Mutating a minibinder against a VapC family toxin

The target was a type II toxin-antitoxin system VapC family toxin from Cyanophyceae: MNGSVYIETSIFGHLTARPTDNLIVAANIKITQDWWNEHSSSFTLYASEIVEDEAAKGDPIIAAQRLNLLQSLMLLELTEDAFELSQAFLTQSNLPLKASNDALHMALATVYNLDYLLTWNCKHMANAQIHGSSGIVMQIINLK

The starting design was a 63-residue minibinder: MKKKLVLTITIPDDDKDFTEESLKEYKEDLKENLADIVREHKYVKGFIITINFKGKPHTFEVN

Predicted structure:
Amino acid sequence: MNGSVYIETSIFGHLTARPTDNLIVAANIKITQDWWNEHSSSFTLYASEIVEDEAAKGDPIIAAQRLNLLQSLMLLELTEDAFELSQAFLTQSNLPLKASNDALHMALATVYNLDYLLTWNCKHMANAQIHGSSGIVMQIINLK
Amino acid sequence: MKKKLVLTITIPDDDKDFTEESLKEYKEDLKENLADIVREHKYVKGFIITINFKGKPHTFEVN
């Protein structure tokens, strides 16, 4: 076994995504699908109540596809310690986090001592003009 | 069990307001803020931060 991985909501979005003419998006979709099909069984996979809540949003038919993938994963509960740490990430750190849920994903992976956080939640920078805001793309590959 | 967080931050190539001076200030700000988090939160042992700016990585550690 190659360790534990927290699977963030955007991964399920890429796994259920329809084909696109945007070459960068299409490549990211393919990378995600290849990893899921070829490597994910080598890891212990976790998600959380937060991922489940996010996956349930939007079009019911597409949401059902994401939720179906989630059924085989263990769901971590949001604890007081994880929430407190998420607030520190969000309000204290000046890390480039756009949403409180991004901070929650990081905090959950940290508090539960997982090895990796897998995410595509690197916001594309259409409107980003300053550092420390939506303009900085962050990818987290390894938690040690 | 405590974790050292390994984070990569990428500054977009088209962010014309982010300069070498901005990078220096942001690095110093992160070092200070993240050190406080390490001190205040028992689940965090430290950080290894890489900031990618104009194709060049700038790596530092916070303990």

The site took in a target helix running through D81, F89 and S93, the N94 to P96 loop after it, a second helix carrying M106 and T110, and nearby loops and strands. The binder laid its first helix along the target's A88 to N94 and its first strand beside N142 to K144. Every structure here was predicted, and every binding outcome was computed from those structures rather than measured.

The first candidate changed F to Q at position 47, and predicted binding got much worse. F47, on the binder's second strand, had rested against the target's F89. With glutamine there, the complex could no longer be modelled with confidence. A polar amide is a poor substitute for an aromatic ring, so the mutation probably removed packing that supported the interface, the binder's fold or both. The starting design remained the running best.

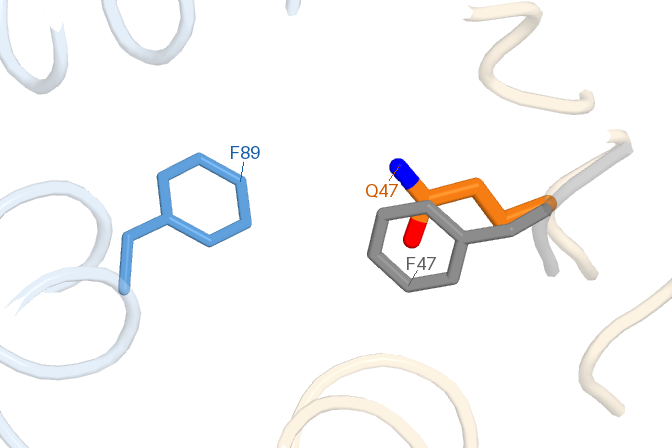
F to Q at position 47 beside the target's F89, with the old side chain gray, the new one orange and target residues blue. The close-ups each come from a single predicted structure, whose polar contacts are dashed; the text follows the consensus of the predictions, so the two can differ.

Changing Y to L at position 26 greatly weakened predicted binding. This tyrosine in the binder's first helix had lain against the target's N94 and hydrogen bonded to its backbone. Leucine, shorter and without a hydroxyl, hardly reached N94, and the binder's D29 lost its own bond to that residue. A new contact between the binder's L30 and the target's L95 apparently did not compensate.

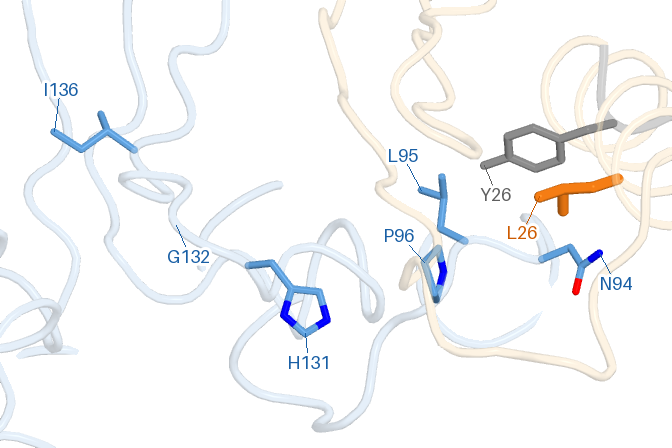
Y to L at position 26, with the target's N94, L95 and P96.

Applied to a binder loop, K to I at position 42 yielded a design predicted to bind far more loosely. The lysine had only grazed the target's D81, and isoleucine made no consistent contact. The bond from the binder's D29 to the target's N94 also disappeared. Losing a positive charge near an aspartate may have mattered, but the contacts did not explain so large a drop.

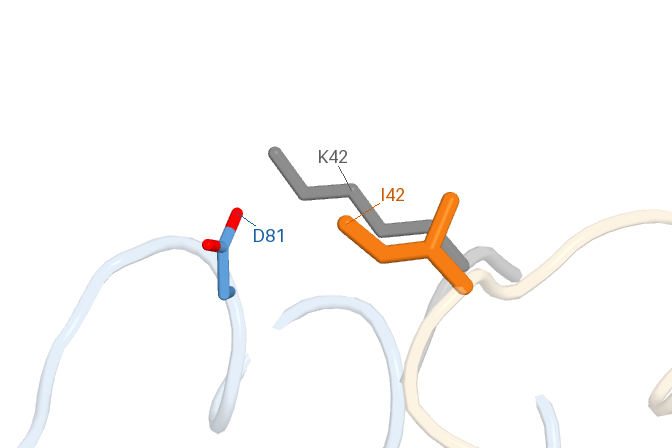
K to I at position 42, with the target's D81.

With L to H at position 5, the complex was expected to form less readily. L5, on the binder's first strand, had nestled against the target's F89 and L143. Histidine instead touched the target's T110 and hydrogen bonded to it, while the binder's F47 lost F89 and its M1 and K3 lost contacts with the target's N113 and L114, respectively. The polar bond seemed a poor trade for the hydrophobic packing.

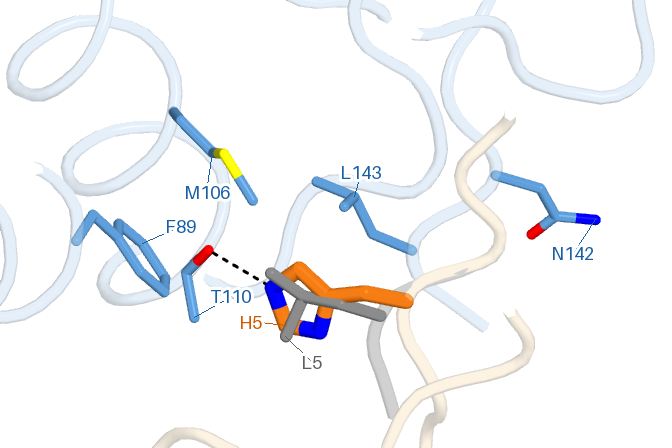
L to H at position 5, with the target's F89, T110 and L143.

The candidate with L to W at position 5 showed a gain in predicted affinity. The binder shifted, and tryptophan exchanged the target's F89 and L143 for M106, L117 and I141, adding a hydrogen bond to T110. Elsewhere, the binder's L30 gained the target's L95, while its M1 and I37 lost N113 and F89, respectively. Histidine had also bonded to T110, so the advantage probably came from the larger ring reaching hydrophobic side chains. This design became the running best, and W5 was carried forward.

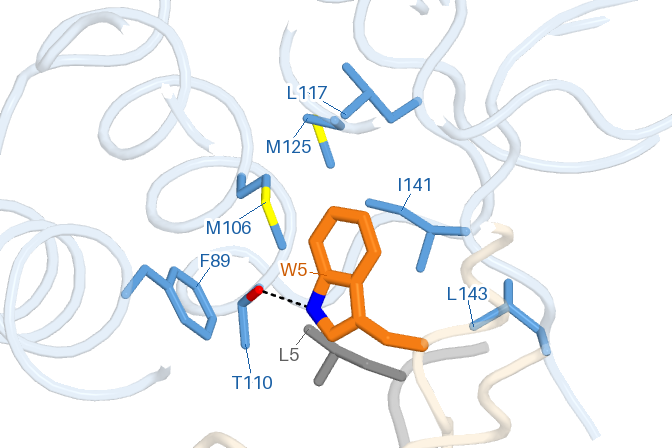
L to W at position 5, with the target's F89, M106, T110, L117, I141 and L143.

If I had to sum up the prediction for L to F at position 7, it would be "much worse". Further along the same binder strand, L7 had touched the target's L95 and M106. Phenylalanine kept both and added M125, so the contacts alone did not account for the loss. A rigid ring may have been awkward in a space that suited leucine.

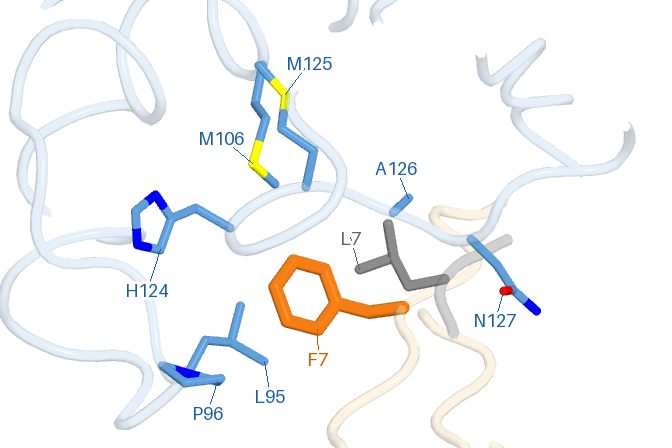
L to F at position 7, with the target's L95, M106 and M125.

When it came to K to D at position 2, predicted binding got better. In the binder's opening loop, lysine had brushed the target's K144, whereas aspartate had no lasting contact. Further along, the binder's T8 and T10 formed backbone hydrogen bonds with the target's A126 and H124, respectively, although its L30 let go of L95. Removing a positive charge near K144 may have eased repulsion and let the strand settle. This candidate, carrying D2 and W5, became the running best.

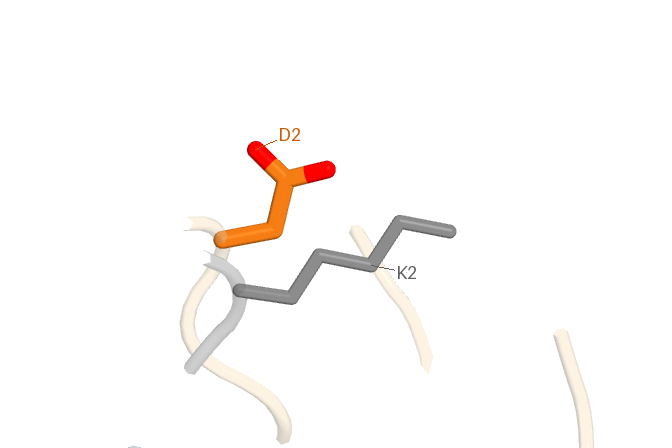
K to D at position 2, with no target residue close enough to be drawn.

Swapping K to R at position 3 weakened predicted binding. The binder's K3 had formed a salt bridge with the target's D115, bonded to the backbone of N113 and leaned on N113 and L143. Arginine kept the salt bridge and still bonded to N113, but no longer to its backbone, and it lost L143. The binder's T8 and T10 backbone bonds went too. Charge alone was evidently insufficient, perhaps because the broader tip sat differently.

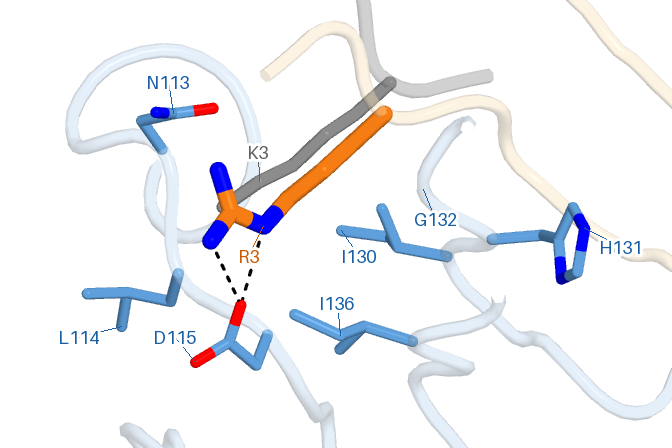
K to R at position 3, with the target's N113, L114 and D115.

Putting L to A at position 34 into the running best gave a much looser binder in the prediction. From the binder's first helix, L34 had covered the target's S93 and L95. With alanine, no reliable placement of the binder emerged. A lone methyl group probably left a gap at the interface, and may also have loosened the binder's core.

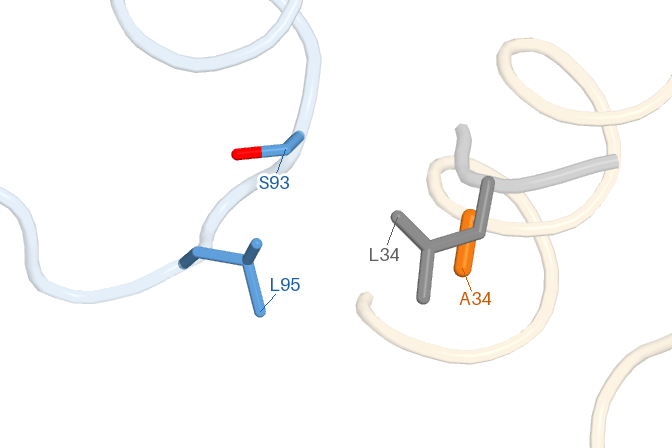
L to A at position 34, with the target's S93 and L95.

After Y to Q at position 26, the modelled complex was expected to form far less readily. Glutamine made only faint contact with the target's N94 and lost tyrosine's bond to its backbone. The binder's D29, T8 and T10 lost their hydrogen bonds as well, though its K3 gained one to the backbone of the target's L114. Since both leucine and glutamine fell short, this position seemed to need tyrosine's combination of reach, ring and hydroxyl.

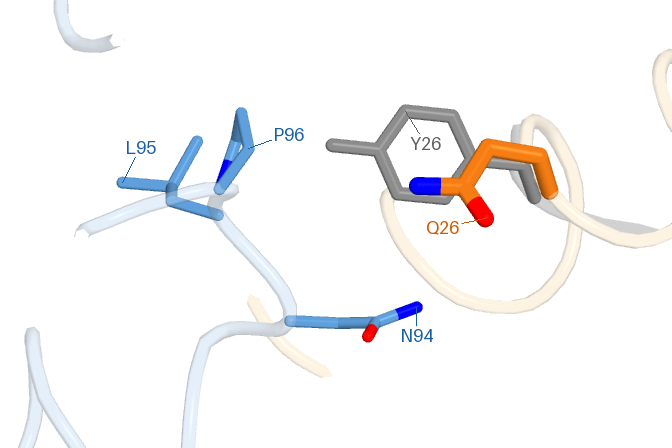
Y to Q at position 26, with the target's N94, L95 and P96.

The candidate carrying K to E at position 3 took a large loss in computed affinity. Glutamate kept none of lysine's contacts with the target's N113, D115 and L143. The binder moved, losing its T8 and T10 backbone bonds and the packing of its Y26 against the target's N94. Replacing a salt bridge with a like charge near D115 was the likely cause.

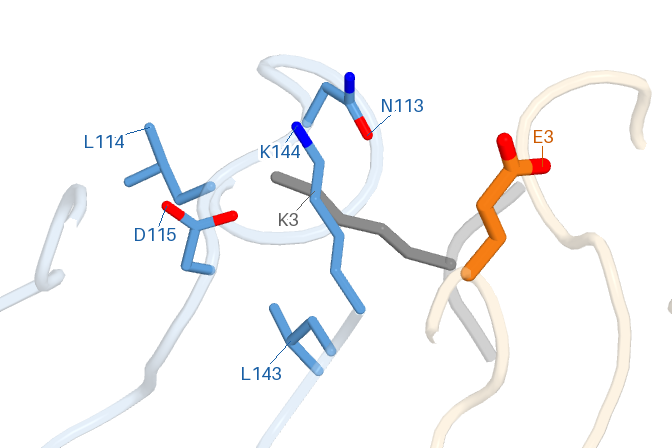
K to E at position 3, with the target's N113, D115 and L143.

For L to F at position 30, the short version of the prediction was "far worse". This residue of the binder's helix had touched the target's N94, and phenylalanine reached L95 too. The binder's N33 gained a bond to the target's N94 and its I37 regained F89, but its D29, T8 and T10 lost their hydrogen bonds. The extra bulk may have nudged the binder out of its best fit.

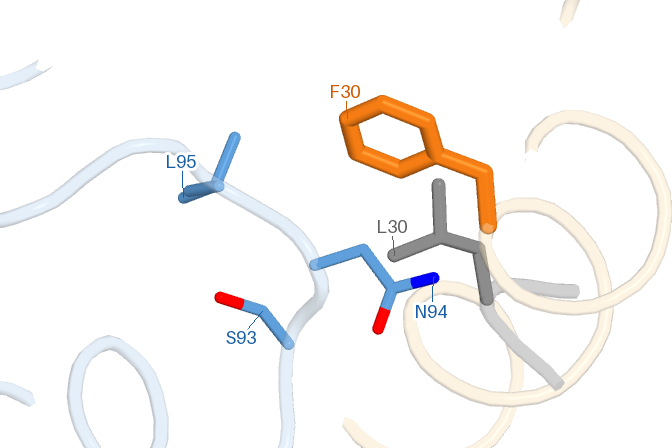
L to F at position 30, with the target's S93, N94 and L95.

As for D to P at position 29, predicted binding got worse. The binder's aspartate had hydrogen bonded to the target's N94, while proline had no stable contact. The binder's L30 picked up the target's L95, but the T8 and T10 backbone bonds were lost. Proline lacks a polar side chain and tends to distort helices, and either could have contributed.

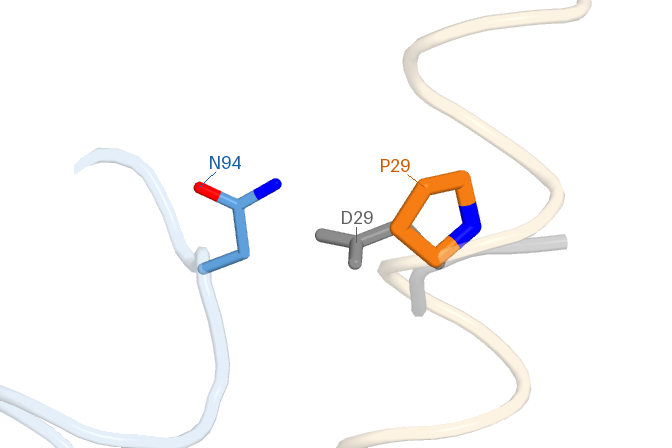
D to P at position 29, with the target's N94.

The mutation L to Y at position 7 weakened modelled binding. In the running best, L7 touched only the target's L95, and tyrosine added P96 and M106. The binder's M1 and K3 gained contacts too, but its T8 and T10 lost their backbone bonds. Both aromatic replacements had now touched more of the target and fared worse, suggesting that a ring was too bulky here.

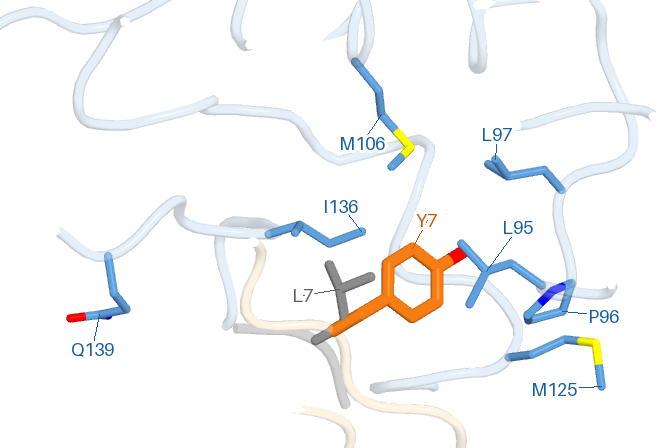
L to Y at position 7, with the target's L95, P96 and M106.

Applied to the running best, K to Y at position 3 yielded a far weaker predicted binder. Tyrosine lay against the target's T110 and N113 and bonded to N113 and the backbone of L114, but had no charge to pair with D115. The binder shifted, and its T10 and D29 lost their hydrogen bonds. Taken with arginine and glutamate, this suggested that both lysine's charge and its slim shape mattered.

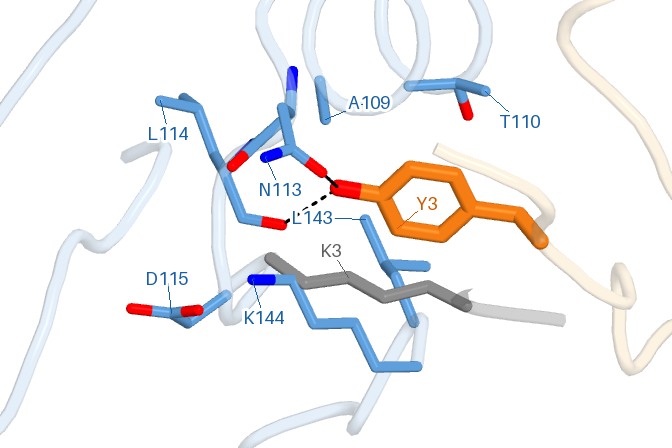
K to Y at position 3, with the target's T110, N113, L114 and D115.

With V to A at position 6, the complex was predicted to form less readily. Valine on the binder's first strand had packed against the target's N142, whereas alanine only skimmed I141 and N142. The backbone bond from the binder's T10 to the target's H124 was also lost. Valine's branched side chain favors strands, so alanine may have cost both packing and strand stability.

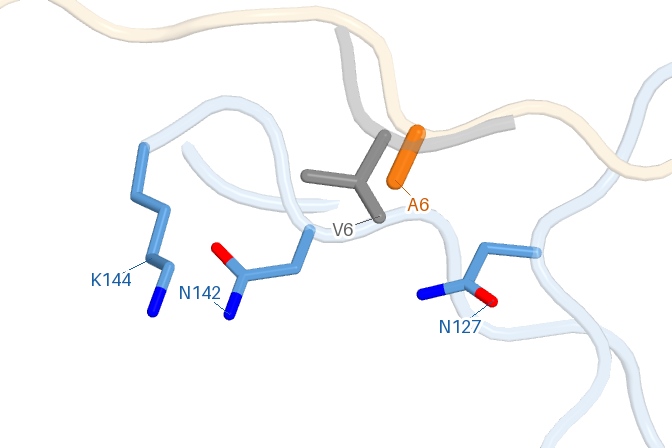
V to A at position 6, with the target's N127, N142 and K144.

The candidate with N to Y at position 33 showed a large drop in predicted affinity. In the binder's helix, N33 had sat against the target's Q92 and S93 and bonded to the backbone of Q92. With tyrosine, the prediction gave no trustworthy arrangement of the pair. The ring was probably too large for a spot where a compact amide had fitted.

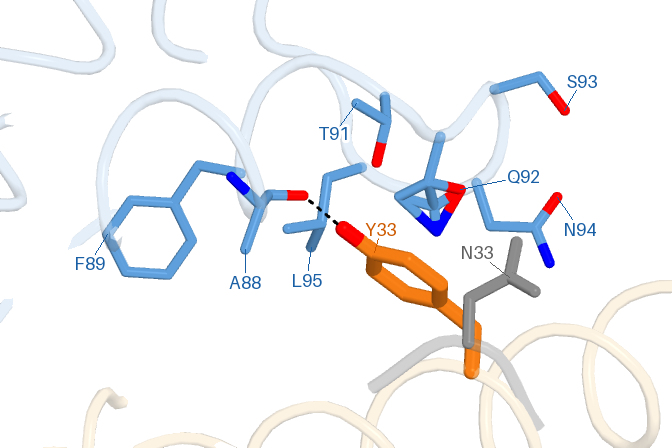
N to Y at position 33, with the target's Q92, S93 and N94.

The best design overall carried L to W at position 5 and K to D at position 2. It ranked far above the start in predicted binding, with a confidently modelled interface.

Its sequence was: MDKKWVLTITIPDDDKDFTEESLKEYKEDLKENLADIVREHKYVKGFIITINFKGKPHTFEVN

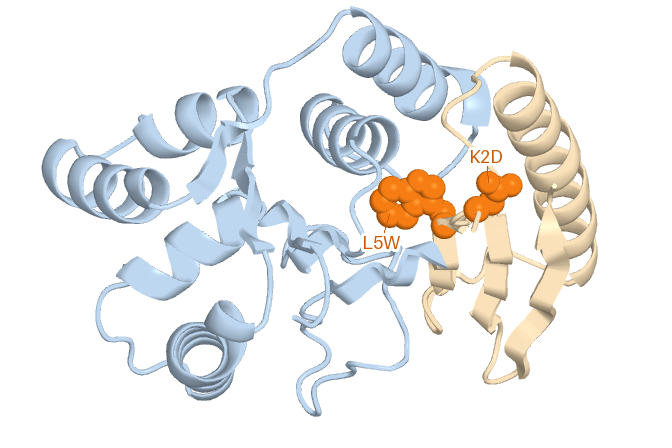
The final complex, with the target pale blue, the binder pale orange and the side chains that differ from the start as orange spheres.

Along the binder's first strand and the loop before it, the predictions favored tryptophan at position 5 to reach the target's M106, L117 and I141, valine at 6 against N142, and leucine at 7 against L95. They favored lysine at 3 for the target's D115, aspartate over lysine at 2, and a strand placed so that the binder's T8 and T10 could bond to the backbone of the target's A126 and H124.

On the binder's helix, they favored tyrosine at 26, aspartate at 29 and leucine at 30 around the target's N94, a compact amide at 33 for Q92, and leucine at 34 over S93 and L95. Beyond the helix, they preferred phenylalanine at 47 against the target's F89 and, for less clear reasons, lysine at 42. They counted against aromatic rings at binder positions 3, 7, 30 and 33, a negative charge at 3, proline at 29, and smaller side chains at 6, 26, 34 and 47. Extra contacts alone were a poor guide, especially when they came at the cost of existing hydrogen bonds.